Biochemist: Which surface does this antibody Fv cover on its target, a heavy metal-binding domain-containing protein from Neolewinella?

The target sequence is: MLTTTVDQLTTHHITQYLGVVSGSSIIGGEERGLLAAALGAAADGIPAPYERLEREARLRAMDHMRQQAELVGGQAIVGLQIKHELLDASRQITLVLALGTAVKLQGW

The starting design is: VH: QVQLQQSGAELVKPGASVKLSCKASGYIFIFSEMYWVKQRPGQGLEWIGEIRPQNGYTNFNEKFKSKATLTVDKSSSTAYMQLSSLTSEDSAVYYCTRYNDSFYWGQGTLVTVSA VL: DIQMTQSPASLSVSVGETVTITCRASENDDLFIAWYQQKQGKSPQLLVYADSNLADGVPSRFSGSGSGTQYSLKINSLQSEDFGSYYCQHYFKRPRTFGGGTKLEIK

Here is the predicted structure of the unmutated complex.
């Protein structure tokens, strides 16, 4: 599904705005977070896979958002925003939130 | 501590249906997908499909799309998989597994389809 | 659909040896790979996720690596408790397919 950070498309005409769609994922766990494990590896002089762990969480949040868009009949998502929010500092849980507006396109 | 407690073994007849349960605890149920996996005796692992508890949206391996139905009860943090039109090919251990940056597995439920 | 071709299908090795199990993905996409150990009669146990991150409590003799279409699980200095079956999985794209498995037997 086409997904953009811009709120208009120059290549397609938006025929309907279907509303806000969102997806979320969580980084971290009950005992210790993925980020803590990745940072530990970096402290030992080995490049941490931190960027891959964050990338996976971000892509999962976006995937969730796209599935919600499909449920409401969306053909594209405009106005994408990605947010990272600390949900629980003591358990090292970070919420990754994807937001956008689902739309229908002409001739699509 | 994440725990996935699956329902007990099932002995069922061909053509019947069975509904398996997976009760979750130790994490925020609505933020994690629940996956279901099949393993026939002495065989490998097959991904059946997934459900997102927040909105009930499902995705399936095409092989299982007409076989399995996935649901959740958010109030009890329990996921369900119904298997329909059972045949001997459906005799397997079925696992639920939860993904959130790591994978946690239930203990498995043995389903035996016998005439 | 992305298929995971896992090799070898079986392997018989001695305690103390180093073992490498490989998985090849049928497409060159940004995959996220998990590795599991399954002992007979038990559910799978996560060893590695997101290609190279060790799961909590997994000994440092296990390591995952790879990129593109090629991924590996390495077991240094094999111990007697390491026997069992090993599976790879790609778990971002759907269907989230597993490799065919590797049965590791101790000589």
């Amino acid at each position: 599904m086409l997904t953009t950070t811009v709120d208009q498309l120059t290549t397609h005409h938006i025929t309907q705005y279907l509303g806000v769609v969102s997806g979320s994922s969580i980084i971290g766990g009950e005992e210790r977070g993925l980020l803590a494990a990745a940072l530990g590896a970096a402290a030992d002089g080995i490049p941490a896979p931190y960027e891959r762990l964050e990338r996976e969480a971000r892509l999962r949040a976006m995937d969730h958002m796209r599935q919600q868009a499909e449920l409401v009949g969306g053909q594209a998502i405009v106005g994408l925003q990605i947010k990272h929010e600390l949900l629980d500092a003591s358990r090292q849980i970070t919420l990754v939130l994807a937001l956008g507006t689902a739309v229908k396109l002409q001739g699509w | 501590q994440v725990q996935l407690q699956q329902s007990g073994a099932e002995l069922v007849k061909p053509g019947a249906s069975v509904k398996l349960s997976c009760k979750a605890s130790g994490y925020i149920f609505i933020f994690s997908e629940m996956y279901w996996v099949k393993q026939r005796p002495g065989q490998g692992l097959e991904w059946i499909g997934e459900i997102r508890p927040q909105n009930g949206y499902t995705n399936f391996n095409e092989k299982f799309k007409s076989k399995a139905t996935l649901t959740v009860d958010k109030s009890s943090s329990t996921a369900y998989m119904q298997l329909s039109s059972l045949t001997s090919e459906d005799s397997a251990v079925y696992y639920c597994t939860r993904y959130n940056d790591s994978f946690y597995w239930g203990q498995g439920t043995l389903v035996t389809v016998s005439a | 659909d992305i298929q995971m071709t896992q090799s070898p299908a079986s392997l018989s090795v001695s305690v103390g040896e180093t073992v490498t199990i490989t998985c090849r993905a049928s497409e060159n996409d940004d995959l996220f790979i998990a590795w599991y150990q399954q002992k007979q009669g038990k559910s799978p146990q996560l060893l590695v996720y997101a290609d190279s991150n060790l799961a909590d409590g997994v000994p440092s003799r296990f390591s995952g690596s790879g990129s593109g279409t090629q991924y590996s699980l390495k077991i240094n200095s094999l111990q007697s408790e390491d026997f069992g079956s090993y599976y790879c999985q790609h778990y971002f794209k759907r269907p989230r397919t597993f490799g065919g498995g590797t049965k590791l037997e101790i000589k």

Structural biologist: It covers a helical face running from Pro49 to Leu71, where charged side chains mix with leucines, plus a neighbouring strand and loop around Ile26. Every structure and outcome here is a computed prediction, with no bench measurement behind it. I call the antibody's residues heavy or light, numbered sequentially along each chain.

Biochemist: Taking the starting design as the current lead, what does light D30K in CDR-L1 do?

Structural biologist: It is predicted to impair binding. Light Asp30 forms a salt bridge with target Arg55, whereas lysine loses that pairing and puts a positive charge near target Arg66. Heavy Arg52 also loses its hydrogen bond to target Gln67. An acid seems better suited to this arginine-rich patch, and the aspartate stays.

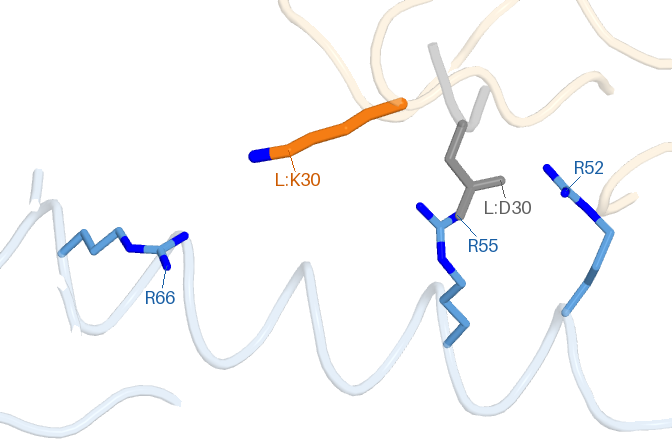
Light D30K is shown with the old side chain in gray, the new one in orange, and target Arg52, Arg55 and Arg66 in blue. In every panel, a dashed line is a polar contact in that particular model; the description keeps to bonds found in a majority of the models.

Biochemist: What about heavy G26A, in CDR-H1?

Structural biologist: The modelled interface is essentially unchanged. The glycine only grazes target Glu30, and alanine makes no consistent contact, so the extra methyl group probably has little to act on. The substitution is not kept.

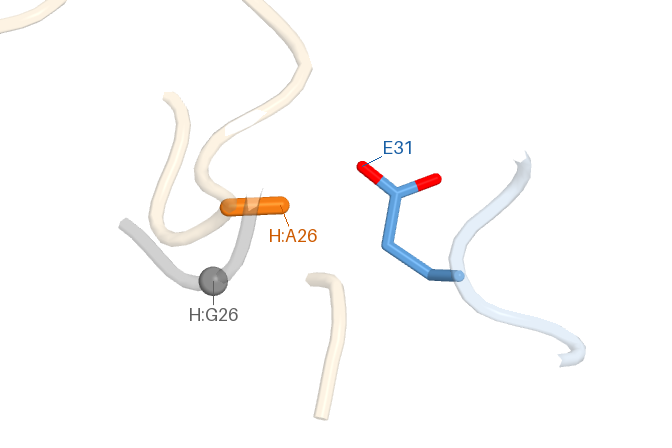
Heavy G26A is shown with target Glu31.

Biochemist: How does a candidate with heavy N100Y in CDR-H3 and light D51N in CDR-L2 fare?

Structural biologist: The modelled interface deteriorates sharply, and both are dropped. In the current lead, heavy Asn100 lightly brushes target Ile26, Gly28 and Arg60, while light Asp51 forms a salt bridge with target Arg52. The candidate cannot be placed reliably, so its contacts are unknown. Tyrosine's bulk or the loss of the acid could be responsible.

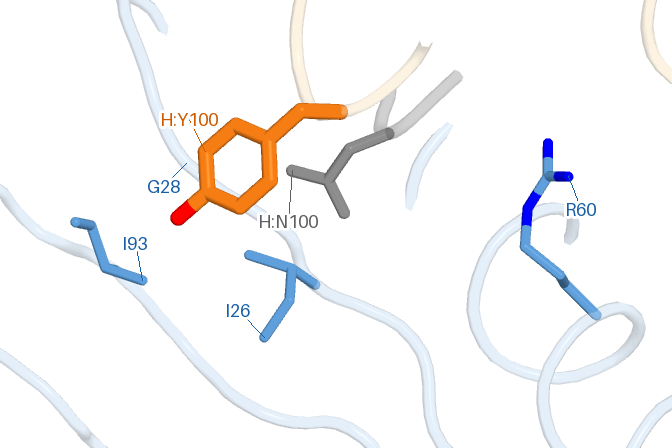
Heavy N100Y is shown with target Ile26, Gly28, Arg60 and Ile93.

Biochemist: And if light D51N comes with heavy E50P, in CDR-H2?

Structural biologist: That pair is predicted to impair binding severely, leaving the current lead in place. Again there is no trustworthy binding arrangement. Heavy Glu50 has no persistent target contact, but proline restricts the backbone and could distort its surroundings. Both candidates carrying light D51N do badly, which suggests the bridge to target Arg52 matters, although neither tests it alone.

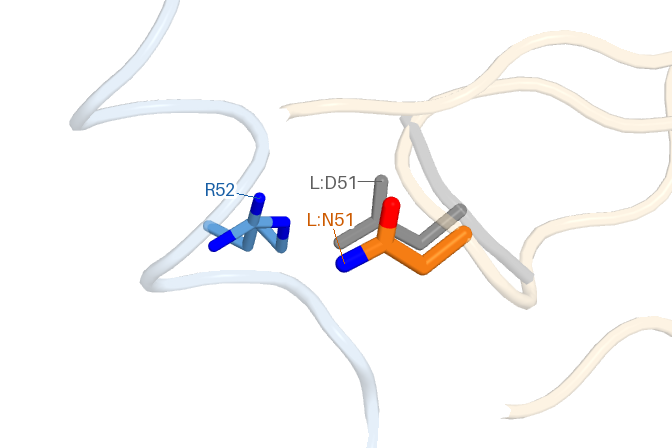
Light D51N is overlaid on the earlier design's pose, beside target Arg52.

Biochemist: What happens with light F92S alone, in CDR-L3?

Structural biologist: Predicted binding stays about level. Light Phe92 rests against target Leu59 and Arg60, and serine gives up those contacts without forming others. That packing appears dispensable, a reminder that a visible contact need not contribute much. With no gain, the current lead keeps phenylalanine.

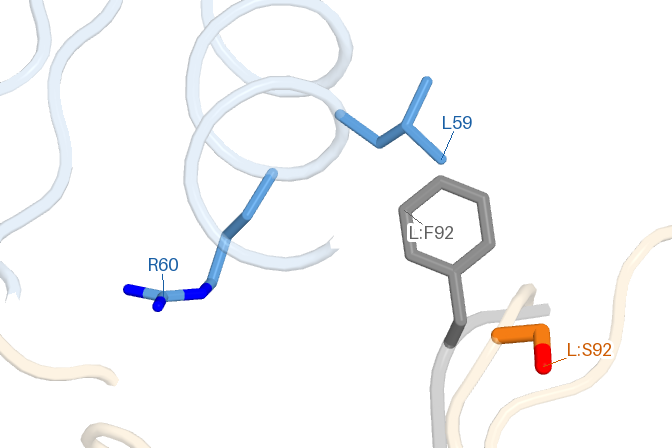
Light F92S is shown with target Leu59 and Arg60.

Biochemist: How about heavy N100V together with light F32Q in CDR-L1?

Structural biologist: A large deterioration of the modelled interface rules that candidate out. Light Phe32 lies across target Arg52, Arg55, Glu56 and Leu59, where its ring can cover the leucine and the hydrocarbon stems of the charged residues. Glutamine may be a poor replacement for that flat surface. However, the candidate has no dependable placement, and the valine could also contribute.

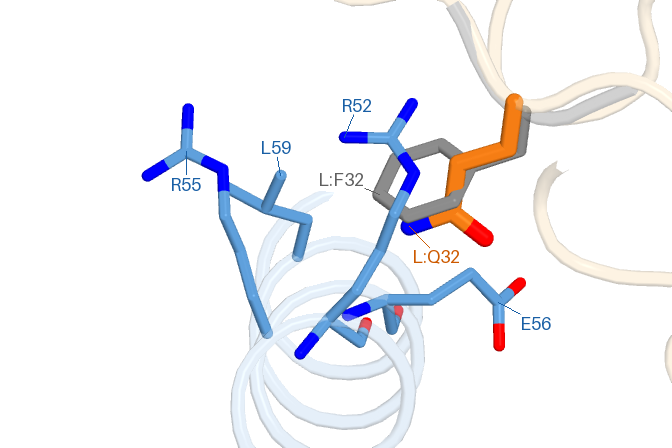
Light F32Q is overlaid on the earlier design's pose, with target Arg52, Arg55, Glu56 and Leu59.

Biochemist: What do heavy Y99F in CDR-H3 and light L31F in CDR-L1 give?

Structural biologist: They are predicted to impair binding greatly, so neither is retained. Heavy Tyr99 hydrogen-bonds to target Glu56 and Arg60, and phenylalanine lacks its hydroxyl. Light Leu31 bonds to target Arg52 through its backbone, which a larger side chain might shift. Without a credible pose for the candidate, both explanations remain guesses.

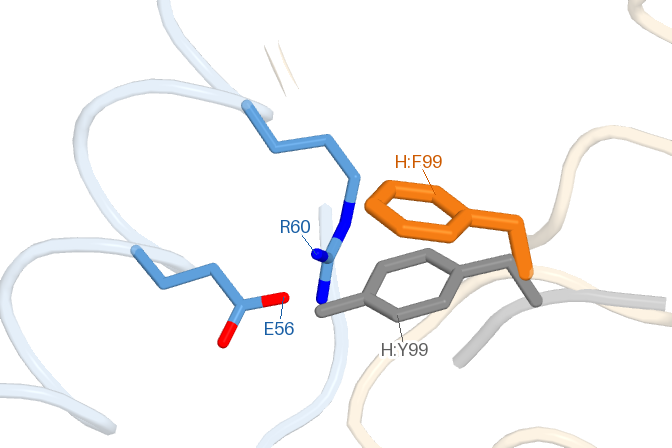
Heavy Y99F is shown with target Glu56 and Arg60.

Biochemist: Suppose light F32D is paired with the framework substitution light Y49W?

Structural biologist: The modelled interface deteriorates badly, and the current lead stands. The candidate's position on the target is uncertain. Aspartate removes the ring of light Phe32, and tryptophan may crowd the spot where light Tyr49 meets target Leu34 and Leu53. Both polar replacements of light Phe32 accompany large setbacks, hinting that its packing matters, but each has a companion substitution.

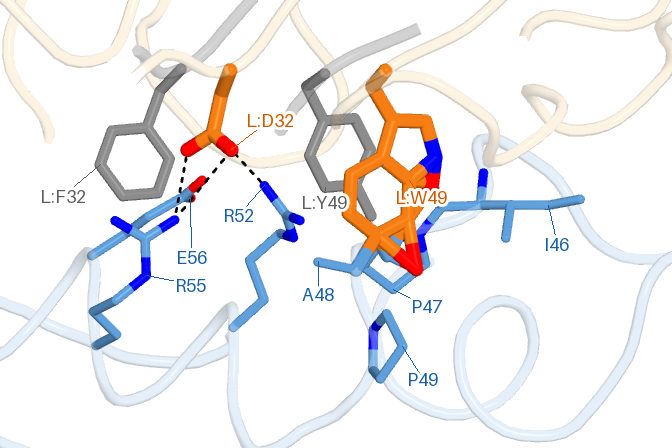
Light F32D and Y49W are shown with target residues including Pro49, Arg52, Arg55 and Glu56.

Biochemist: What does heavy N100Q do by itself?

Structural biologist: It is predicted to improve binding, and this candidate becomes the current lead. Where asparagine only skims the surface, glutamine packs against target Ile26. Elsewhere, heavy Asn59 gains a hydrogen bond to target Gln67, light Tyr91 gains a backbone hydrogen bond to target Arg60, and light Phe92 reaches target Asp63. One extra methylene plausibly adds reach while keeping a flexible, polar side chain, which neither tyrosine nor valine offers in the same way.

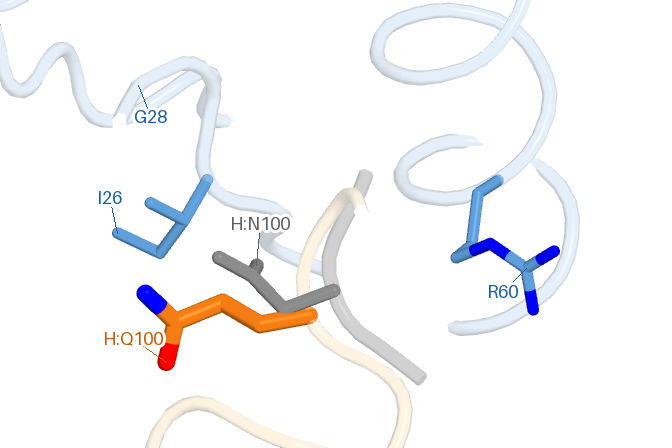
Heavy N100Q is shown with target Ile26, Gly28 and Arg60.

Biochemist: On that background, what about heavy E33Y in CDR-H1 with light F92Y?

Structural biologist: Here the modelled interface deteriorates steeply, so both are discarded. Heavy Glu33 forms a salt bridge with target Arg60 and a hydrogen bond to target His64, and tyrosine replaces its charge with bulk. Light F92Y adds a hydroxyl to a ring beside target Leu59, Arg60 and Asp63. I suspect the heavy substitution more, but no reliable pose is available to support that.

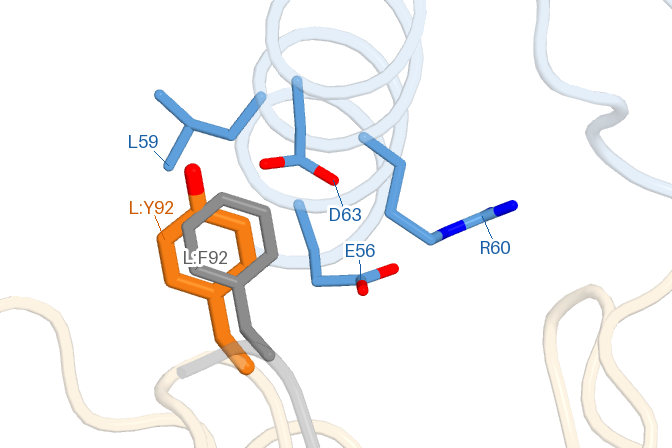
Light F92Y is shown with target Glu56, Leu59, Arg60 and Asp63.

Biochemist: And light N53I in CDR-L2, combined with light F92R?

Structural biologist: The modelled interface improves, and both join the current lead. Light Asn53 touches target Leu53, while isoleucine also reaches target Leu34 and Pro49, a sensible match for that nonpolar patch. Light Arg92 keeps contact with target Leu59 and forms a salt bridge with target Asp63, though it approaches the like charge of target Arg66.

Heavy Tyr99 and the backbone of heavy Gln100 gain hydrogen bonds to target Arg60, and light Asp30 trades packing against target Leu59 for a bridge to target Arg52. Meanwhile, heavy Glu33 loses its bridge to target Arg60, and heavy Asn59 its bond to target Gln67. Neither substitution can take the credit alone.

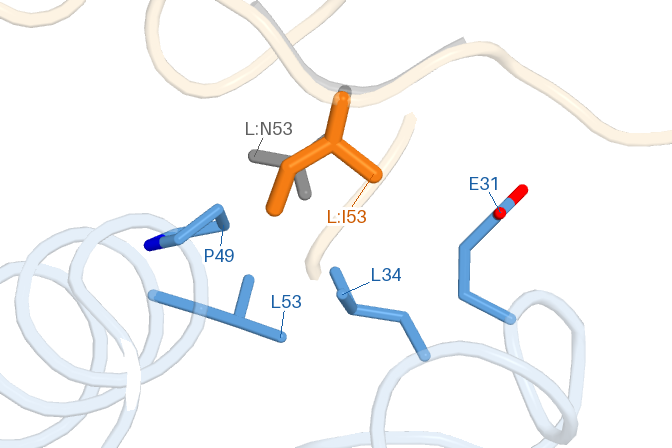
Light N53I is shown with target Glu31, Leu34, Pro49 and Leu53.

Biochemist: Where do heavy R52H in CDR-H2 and light L54W in CDR-L2 take things?

Structural biologist: They are predicted to impair binding strongly and are not carried forward. Histidine, like the arginine before it, packs against and hydrogen-bonds to target His64. Light Leu54 has only a glancing contact with target Glu31, and tryptophan makes no lasting one. Light Asp30 does lose its bridge to target Arg52, but these modest changes do not readily explain so large a drop.

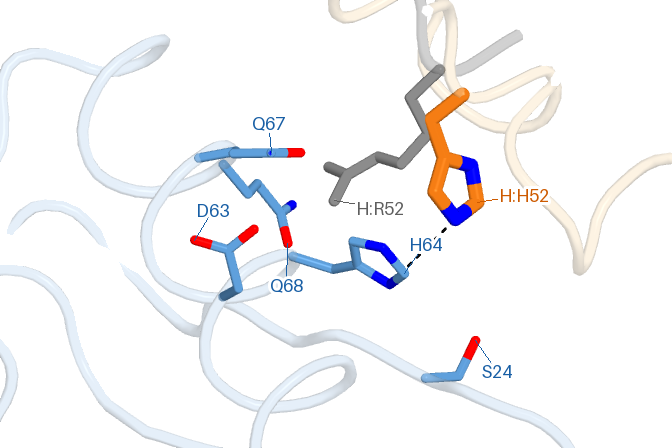
Heavy R52H is shown with target Ser24, Asp63, His64, Gln67 and Gln68.

Biochemist: What is the result for light A55W, also in CDR-L2?

Structural biologist: The modelled interface holds roughly steady. Tryptophan lies against target Glu31, which alanine hardly reaches, while heavy Glu33 ends up near the like charge of target Asp63. The two effects may cancel, or both may be minor. The current lead keeps alanine.

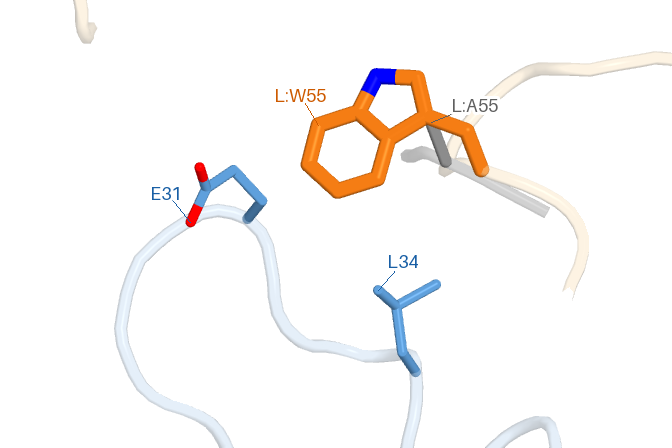
Light A55W is shown with target Glu31 and Leu34.

Biochemist: How does heavy R52Y with heavy Y99R compare?

Structural biologist: Together they are predicted to improve binding, making this the current lead. Heavy Tyr52 packs against and hydrogen-bonds to target His64, where arginine bonds to that residue's backbone. Heavy Arg99 replaces tyrosine's hydrogen bonds to target Glu56 and Arg60 with a salt bridge to the glutamate, and still lies against target Arg60 despite their like charges. Heavy Asn55 gains a hydrogen bond to target Gln67, and heavy Asp101 meets target Leu53.

Both tyrosine and arginine at heavy position 99 offer target Glu56 a polar partner, which phenylalanine cannot. That may matter, though the two substitutions are not separated here.

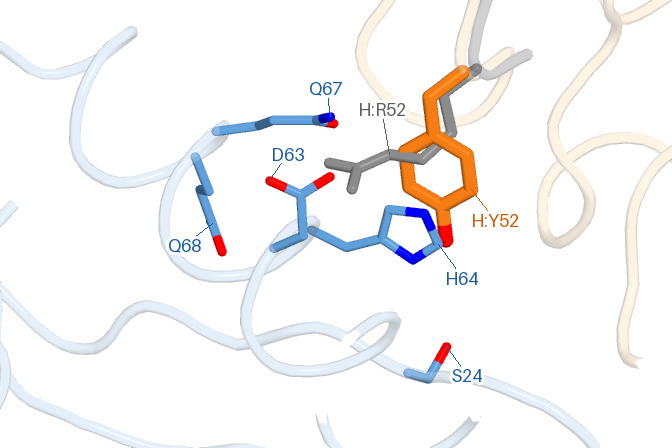
Heavy R52Y is shown with target Ser24, Asp63, His64, Gln67 and Gln68.

Biochemist: What about heavy Y57I in CDR-H2, with the reversion light R92F?

Structural biologist: There is little change in predicted binding, so neither is adopted. Isoleucine preserves heavy Tyr57's packing with target Gln67 and Leu71 but loses its contacts with target Glu70. Light Arg92 by now only packs against target Leu59, as phenylalanine does.

Heavy Ile28 and Phe31 pick up target Ile26 and Ser24, respectively, and heavy Asn59 replaces heavy Asn55 in bonding to target Gln67. Heavy Tyr52 loses its hydrogen bond to target His64, and heavy Asp101 leaves target Leu53. Gains and losses seem to balance.

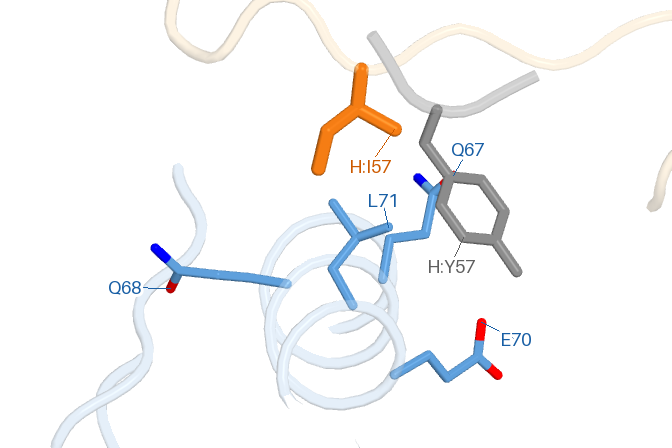
Heavy Y57I is shown with target Gln67, Gln68, Glu70 and Leu71.

Biochemist: Which design comes out best overall?

Structural biologist: The one carrying heavy R52Y, Y99R and N100Q with light N53I and F92R. Its modelled interface improves greatly over the start, although confidence in that interface is only moderate.

Its sequence is: VH: QVQLQQSGAELVKPGASVKLSCKASGYIFIFSEMYWVKQRPGQGLEWIGEIYPQNGYTNFNEKFKSKATLTVDKSSSTAYMQLSSLTSEDSAVYYCTRRQDSFYWGQGTLVTVSA VL: DIQMTQSPASLSVSVGETVTITCRASENDDLFIAWYQQKQGKSPQLLVYADSILADGVPSRFSGSGSGTQYSLKINSLQSEDFGSYYCQHYRKRPRTFGGGTKLEIK

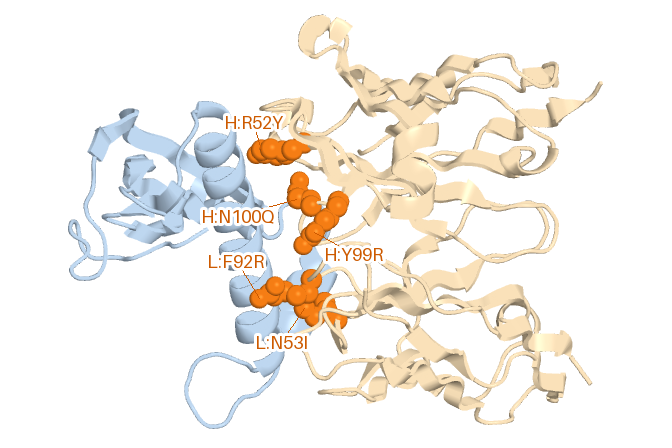
The whole final complex is shown with the target in pale blue, the binder in pale orange, and side chains that differ from the start as orange spheres.

Biochemist: So what does this target want from a binder?

Structural biologist: The predictions favor acids at light positions 30 and 51 facing the target's Arg52 and Arg55 patch, with an aromatic ring at light 32 across the helix. They also favor a hydrophobic residue at light 53 against target Pro49 and Leu53, while light Arg94 pairs with target Asp63.

On the heavy chain, they favor glutamine at 100 reaching target Ile26, a polar partner such as arginine at 99 for target Glu56, and Tyr52 with Glu33 around target His64. Among the gains, only heavy N100Q is isolated, so the other preferences are less certain.

Light 92 appears fairly tolerant, and extra bulk at heavy 26 or light 55 brings no predicted benefit. The predictions argue against a positive charge at light 30. More tentatively, they disfavor neutralizing light Asp51, making light Phe32 polar, or leaving heavy 99 without a polar group.